Interviewer: The target is a DUF6894 family protein from Mesorhizobium liriopis.

Its sequence is: MPQYFFDTLENGRHVQGDVGLPCSSDADARLEAMKALPSIARDRIPSKDDWQAFTIQVRDKGGRGVYSATLTFAGQWLDGNESGTEGAPR

The starting nanobody, numbered sequentially along its chain, is: QVQLVESGGGLVQAGGSLRLSCGASGTTLSIGATGWYRQASGKQRELVASIYSAGIIVYADSVKGRFTISRDNAKNTVYLQMNSLKPEDTAVYYCKAEVRRGGGDIDYWGQGTQVTVSS

Predicted starting complex, target first:
């Protein structure tokens, strides 16, 4: 079966994927990236800032780019929920 | 129905190694995300290492290069090889499995295993 490689970027920091995964087609490799992305984001968002971006880039064995997907998170406090705000920053 | 059982925790000196195991029953680990999390006393639970779909592996920055996650599909078991242990690694370590069901994914957690690293 064809081999595919999955790189991750988190807030612009690149983590190269060294582990190949056999997938039957480009479409199946795309599906694997689509399934992984939400799970990664779910694990990382609670431990990070309110703005985060997660990207998976799929390459085949020959290094050809196959697919790229990005999920972005942007959170913010609303009025009345800023309890614990330290002294005014300005 | 789904059960995760951690083992391999214990007391170890700084610089030492431990290997944690998480055996699953009632599900197949290879179909979803599986990983290790830890919670030190007084702190929030944090990701240590996880294997996601496509075999994508993510490590916390604090363990990168020292810890290795792996999965043995034949044994339905996920491992965490912990090398060059530091006192800061002291925590309860939990195994998590994301199990795909027809209507969505469900998380299952193990009961945790204590790792204590003494200097």
């Amino acid at each position: 079966m064809p081999q595919y490689f999955f790189d991750t970027l988190e807030n612009g920091r690149h983590v190269q994927g060294d582990v190949g995964l056999p997938c039957s087609s480009d479409a199946d490799a795309r599906l694997e990236a689509m399934k992984a992305l939400p799970s990664i984001a779910r694990d990382r968002i609670p431990s990070k800032d309110d703005w985060q971006a997660f990207t998976i880039q799929v390459r085949d064995k020959g290094g050809r780019g196959v697919y790229s997907a990005t999920l972005t998170f942007a959170g913010q406090w609303l009025d009345g929920n800023e309890s614990g705000t330290e002294g005014a920053p300005r | 129905q789904v059960q995760l059982v951690e083992s391999g925790g214990g007391l170890v000196q700084a610089g030492g190694s431990l290997r944690l195991s998480c055996g699953a029953s009632g599900t197949t680990l290879s179909i979803g995300a599986t990983g290790w999390y830890r919670q030190a006393s007084g702190k929030q639970r944090e990701l240590v290492a996880s294997i996601y779909s496509a075999g994508i592996i993510v490590y916390a920055d604090s363990v990168k290069g020292r810890f290795t996650i792996s999965r043995d599909n034949a044994k339905n078991t996920v491992y965490l090889q912990m090398n060059s242990l530091k006192p800061e690694d002291t925590a309860v370590y939990y195994c998590k499995a994301e199990v795909r069901r027809g209507g969505g994914d469900i998380d299952y957690w193990g009961q945790g295993t204590q790792v204590t690293v003494s200097s």

Designer: All structures and binding effects here, however plausible, are computed rather than measured.

Interviewer: What happens with Y52I+K96L?

Designer: The binder's Tyr52, in CDR2, lies against target Ser39, Ile40 and Asp43, hydrogen bonding to the last. Its Lys96, in CDR3, forms a salt bridge with that aspartate, near target Arg42. The modelled interaction gets much weaker. No reliable pose emerges, so the two replacements cannot be judged separately here.

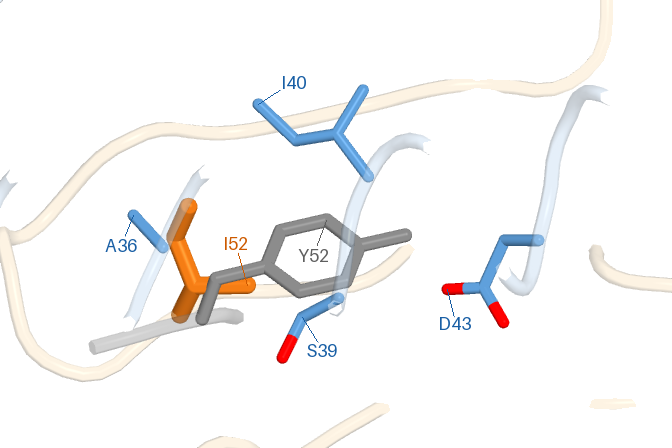
Y52I, with the old side chain gray, the new one orange, and target Ala36, Ser39, Ile40 and Asp43 blue. Throughout, dashed lines are the polar contacts of just the one model drawn; a bond that most other predictions lack is treated as absent in the text.

Interviewer: And D105S, in CDR3?

Designer: The binder's Asp105 has no lasting target contact, and predicted binding is essentially unchanged. Serine grazes target Arg42, while contacts gained and lost elsewhere may cancel out. The starting design remains the running best.

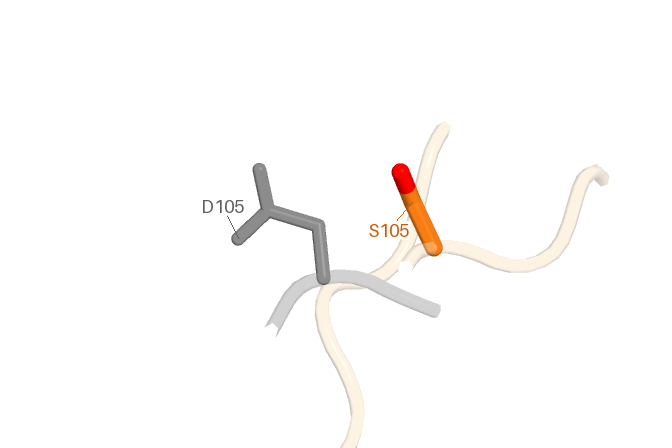
D105S, with no target residue near enough to draw.

Interviewer: What about A33E+K96H?

Designer: The binder's Ala33, in CDR1, brushes target Ser39, and its Lys96 pairs with target Asp43. This variant is a poorer predicted binder, with no dependable pose. Adding an acid while removing a positive charge may be unfavorable near that aspartate.

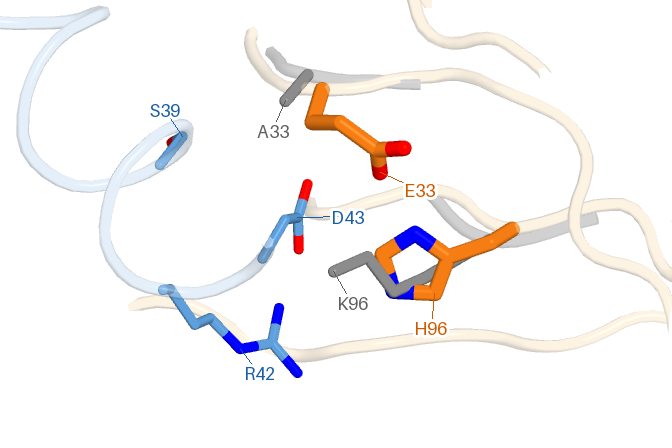
A33E+K96H beside target Ser39, Arg42 and Asp43.

Interviewer: How does I56N fare?

Designer: The binder's Ile56, in CDR2, rests against Phe6, Thr8, Ile40 and Ile56 of the target. The variant is predicted to bind about as well and is not kept. Asparagine retains the Phe6 contact and hydrogen bonds to Thr8. New polar contacts, here and nearby, may offset the lost packing.

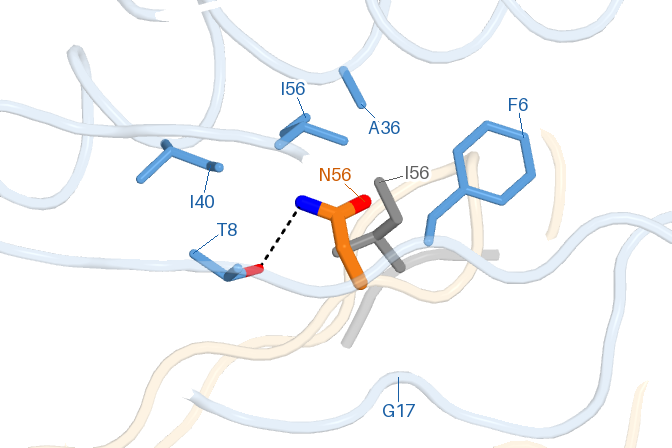
I56N among target Phe6, Thr8, Ile40 and Ile56.

Interviewer: What does A54S do?

Designer: The binder's Ala54, in CDR2, touches target Phe6. The replacement is predicted to weaken binding greatly. There is no trustworthy pose, but a hydroxyl probably suits that nonpolar ring poorly.

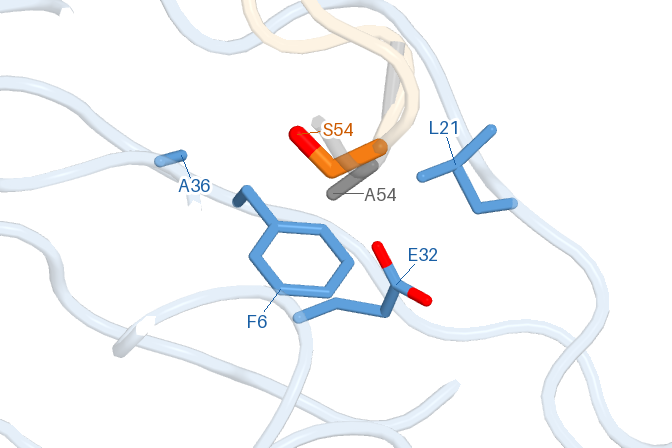
A54S near target Phe6, Leu21, Glu32 and Ala36.

Interviewer: And next door, S53A?

Designer: The binder's Ser53 hydrogen bonds to Glu32 and touches Lys35 and Ala36 on the target helix. The modelled interaction holds about steady, and serine stays. Alanine preserves the packing without the hydrogen bond, which suggests that bond contributes little.

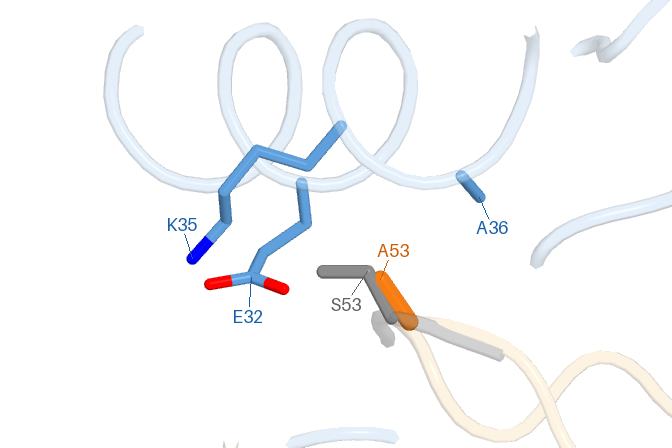
S53A facing target Glu32, Lys35 and Ala36.

Interviewer: What comes of Y52E+E98S?

Designer: The binder's Tyr52 covers target Ser39, Ile40 and Asp43, while its Glu98, in CDR3, hydrogen bonds to Ser39 and forms a salt bridge with target Arg42. The variant is predicted to bind far worse and cannot be placed reliably. It plausibly suffers from losing both ring and salt bridge while putting an acid beside Asp43.

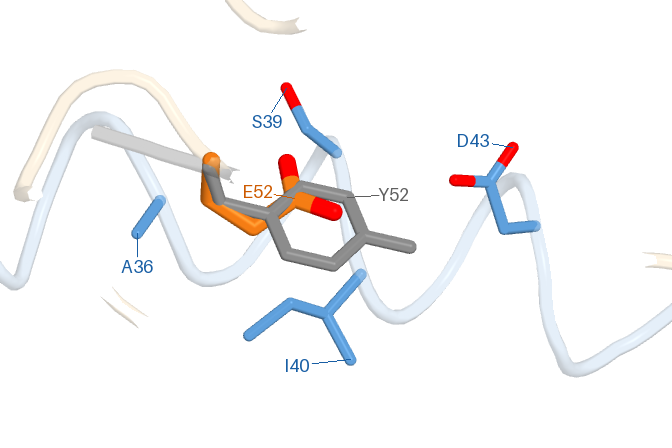
Y52E laid onto the earlier design's pose, with target Ala36, Ser39, Ile40 and Asp43.

Interviewer: And E98S+D107K?

Designer: The binder's Glu98 and Asp107, both in CDR3, pair with target Arg42. The modelled interaction gets weaker. The pose is uncertain, but trading two acids for a serine and a lysine could turn attraction to that arginine into repulsion.

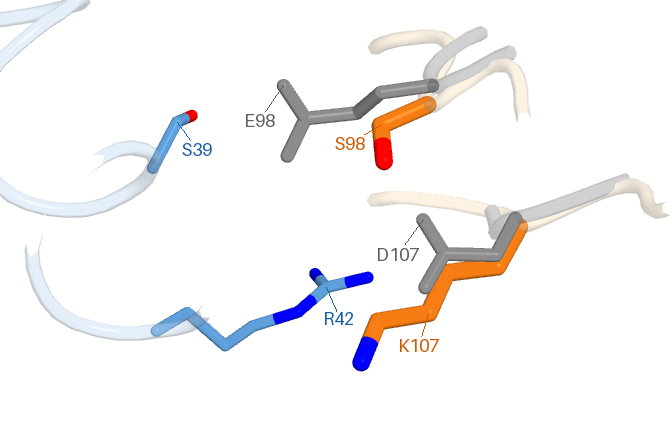
E98S+D107K laid onto the earlier design's pose, with target Ser39 and Arg42.

Interviewer: What about K96E?

Designer: The binder's Lys96 sits between an attractive Asp43 and a repulsive Arg42 on the target. Reversing its charge is predicted to weaken binding. Without a credible pose, I can only infer that opposing the aspartate costs more than attracting the arginine returns.

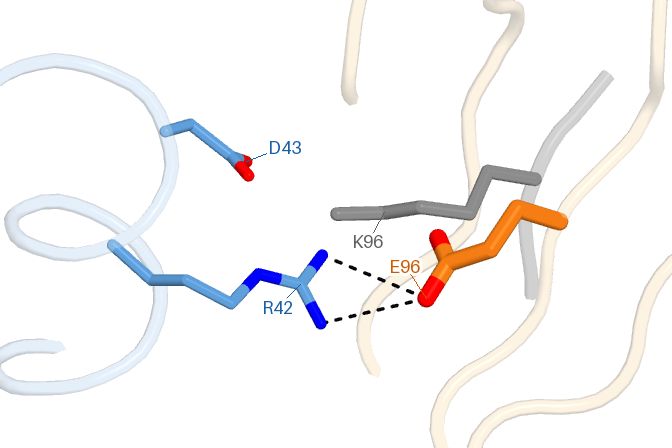
K96E beside target Arg42 and Asp43.

Interviewer: What does Y52I do alone?

Designer: It removes the binder's ring and hydroxyl from target Ser39, Ile40 and Asp43. The result is a much poorer predicted binder with no settled pose. This replacement is thus sufficient for a large loss, perhaps because isoleucine lacks tyrosine's reach and hydrogen bonding.

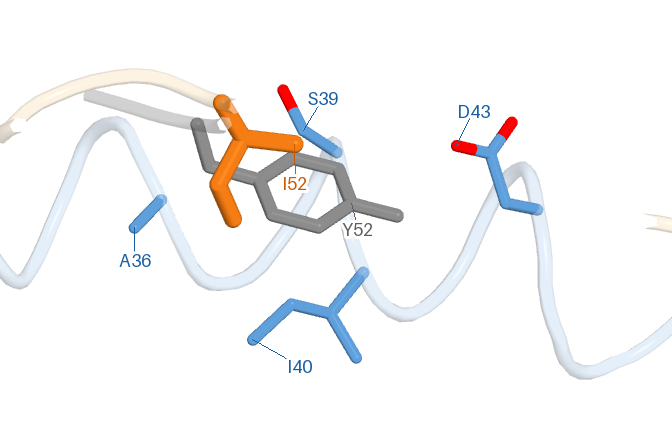
Y52I against target Ala36, Ser39, Ile40 and Asp43.

Interviewer: And Y52L+A54Y?

Designer: The binder's Tyr52 lies along the target helix, and its Ala54 meets target Phe6. The modelled interaction gets far weaker, leaving no clear pose. Leucine may share isoleucine's shortcomings, and the new tyrosine's own effect is unknown.

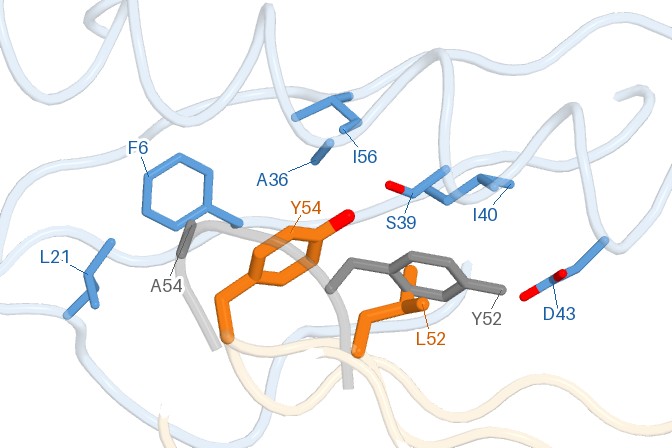
Y52L+A54Y with target Phe6, Leu21, Ser39, Ile40 and Asp43.

Interviewer: How about S53W+K96E?

Designer: The binder's Ser53 contacts target Glu32, Lys35 and Ala36, and its Lys96 pairs with target Asp43. This variant is predicted to bind much worse, and its placement is unresolved. K96E is already unfavorable alone, so this says little about tryptophan with the lysine intact.

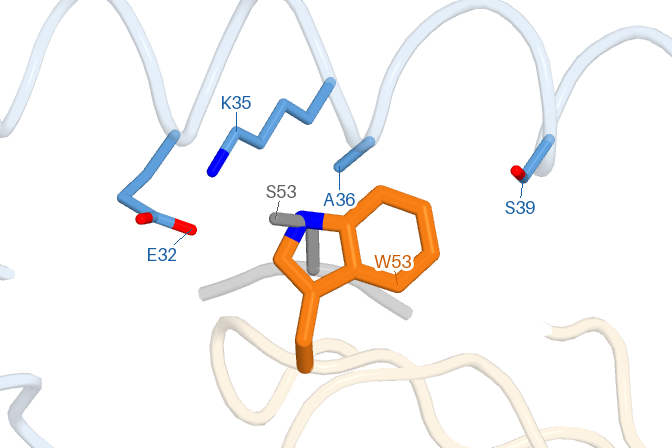
S53W near target Glu32, Lys35, Ala36 and Ser39.

Interviewer: What happens with A54S+E98R?

Designer: The binder's Ala54 touches target Phe6, and its Glu98 engages target Ser39 and Arg42. The pair is predicted to weaken binding. A hydroxyl beside a nonpolar ring and two neighboring arginines are plausible causes, though no dependable pose explains why the loss is smaller than with A54S alone.

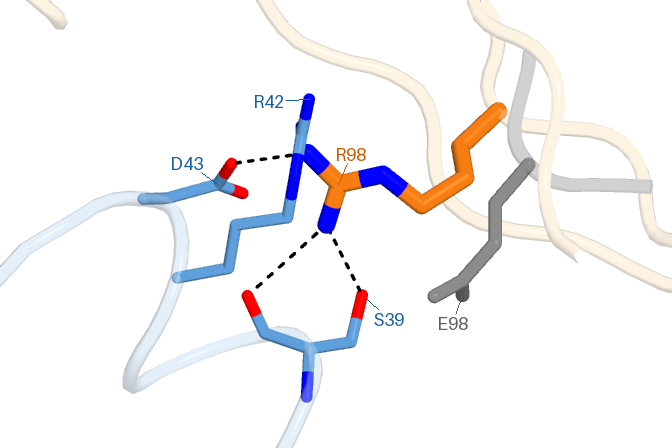
E98R beside target Ser39, Arg42 and Asp43.

Interviewer: And A33Q?

Designer: The binder's Ala33 only skims target Ser39. The modelled interaction gets stronger, making this the running best. Glutamine just reaches target Asp43, and binder Ser53 loses its hydrogen bond to target Glu32. These contacts do not explain the gain.

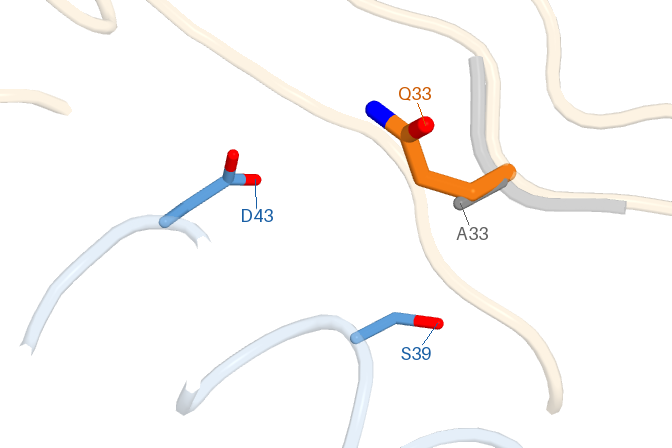
A33Q near target Ser39 and Asp43.

Interviewer: On that background, what does E98R+D105S do?

Designer: The binder's Glu98 bonds with target Ser39 and Arg42, while its Asp105 has no regular partner. The variant is a poorer predicted binder. The new arginine lies against Arg42, with both bonds gone, and the serine stays free. Since D105S alone changes little in the starting design, the charge reversal is the likely cause.

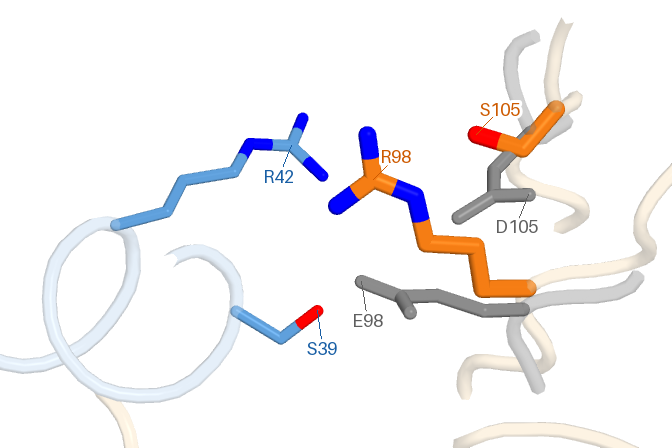
E98R+D105S with target Ser39 and Arg42.

Interviewer: What about S53N+V58I?

Designer: The binder's Ser53 now touches target Lys35 and Ala36, and its Val58, also in CDR2, grazes target Arg44. This variant is predicted to bind better and becomes the running best. Asparagine keeps the packing and restores a hydrogen bond to target Glu32, while isoleucine settles against target Ile40 and Arg44. Either longer side chain could be responsible.

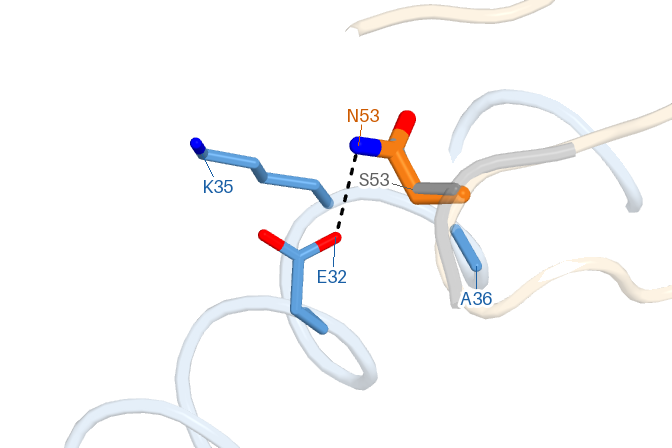
S53N facing target Glu32, Lys35 and Ala36.

Interviewer: How does S50L+Y52F fare?

Designer: The binder's Ser50, in CDR2, lightly contacts target Asp43, to which its Tyr52 hydrogen bonds while covering target Ser39 and Ile40. The modelled interaction gets much weaker, with no convincing pose. The missing tyrosine hydroxyl may matter, or leucine may crowd the aspartate.

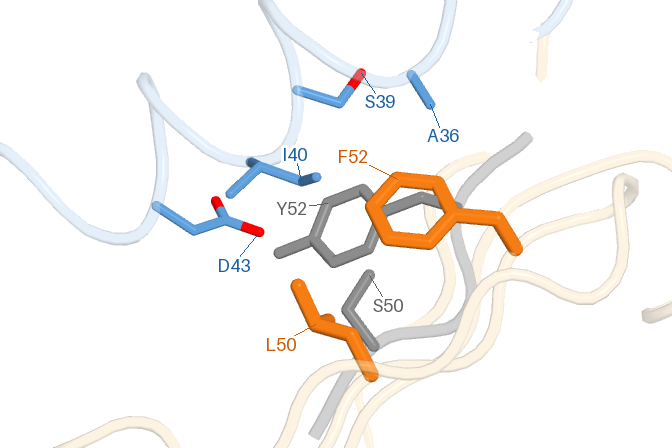
S50L+Y52F with target Ala36, Ser39, Ile40 and Asp43.

Interviewer: And I58W+K96E?

Designer: The binder's Ile58 rests on target Ile40 and Arg44. Its Lys96 is near target Arg42, by now without the Asp43 salt bridge. The variant is predicted to bind worse. Glutamate pairs with Arg42, but tryptophan touches only Arg44, and the binder's framework Tyr37 loses its hold on Asp43. Those losses may outweigh the new salt bridge.

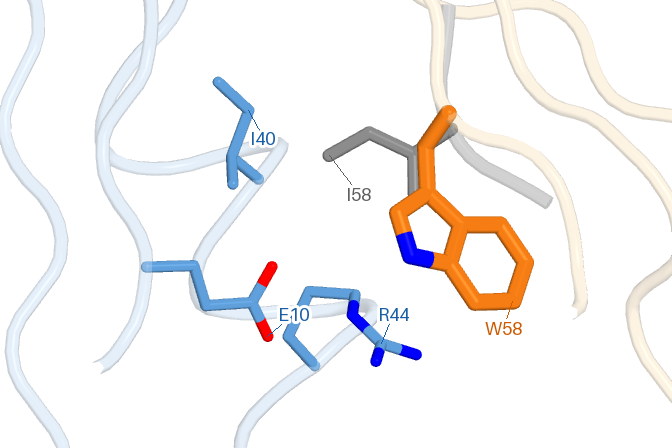
I58W near target Glu10, Ile40 and Arg44.

Interviewer: What comes of N53W+A54L?

Designer: The binder's Asn53 hydrogen bonds to target Glu32 and touches Lys35 and Ala36, while its Ala54 meets target Phe6. The pair is predicted to strengthen binding and is kept. Tryptophan retains asparagine's contacts and reaches target Leu21, and leucine spans Phe6 and Ala36. Binder Tyr52 leaves target Asp43 to hydrogen bond with the backbone of Ser39 and Ile40. Broader nonpolar packing probably helps, though neither replacement is isolated.

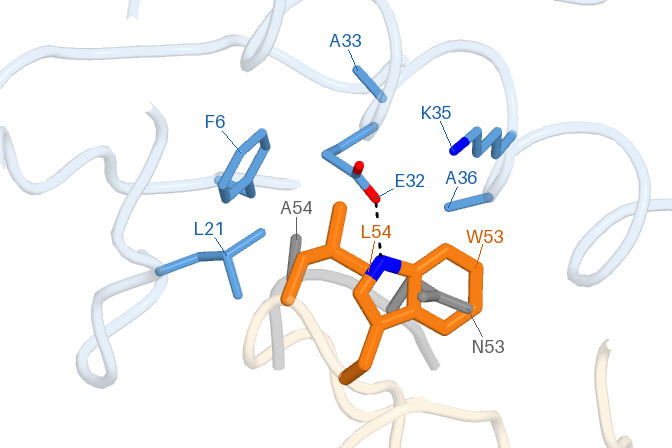
N53W+A54L, with the old binder laid onto the new pose, near target Phe6, Leu21, Glu32, Lys35 and Ala36.

Interviewer: Which design is best overall?

Designer: The one carrying A33Q+S53W+A54L+V58I relative to the start. It is a far better predicted binder, with moderate confidence in its modelled interface.

Its sequence is: QVQLVESGGGLVQAGGSLRLSCGASGTTLSIGQTGWYRQASGKQRELVASIYWLGIIIYADSVKGRFTISRDNAKNTVYLQMNSLKPEDTAVYYCKAEVRRGGGDIDYWGQGTQVTVSS

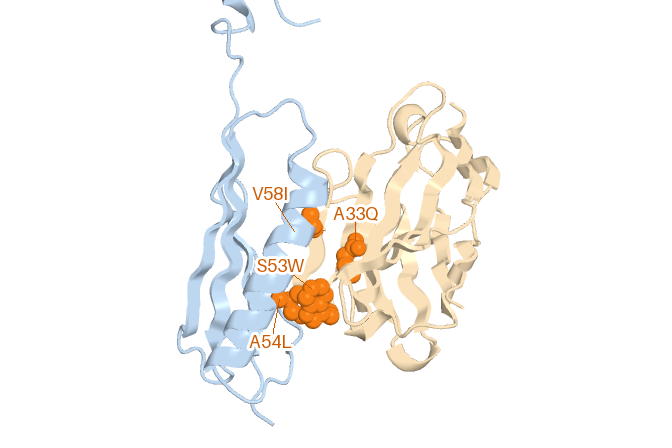
The final complex, with the target pale blue, the binder pale orange and side chains that differ from the start as orange spheres.

Interviewer: What does this target want from a binder?

Designer: The predictions favor a CDR2 that covers the target helix and neighboring Phe6 and Leu21. On the binder, that means tyrosine at 52, tryptophan at 53 together with leucine at 54, and isoleucine at 58. Position 56 accepts isoleucine or asparagine, and glutamine is preferred to alanine at 33. Around this core, binder Glu98 and Asp107 pair with target Arg42, and binder Tyr37 hydrogen bonds to target Asp43.

They disfavor replacing binder Tyr52, putting serine at 54 or an acid at 96, and facing target Arg42 with positive charges in place of the CDR3 acids.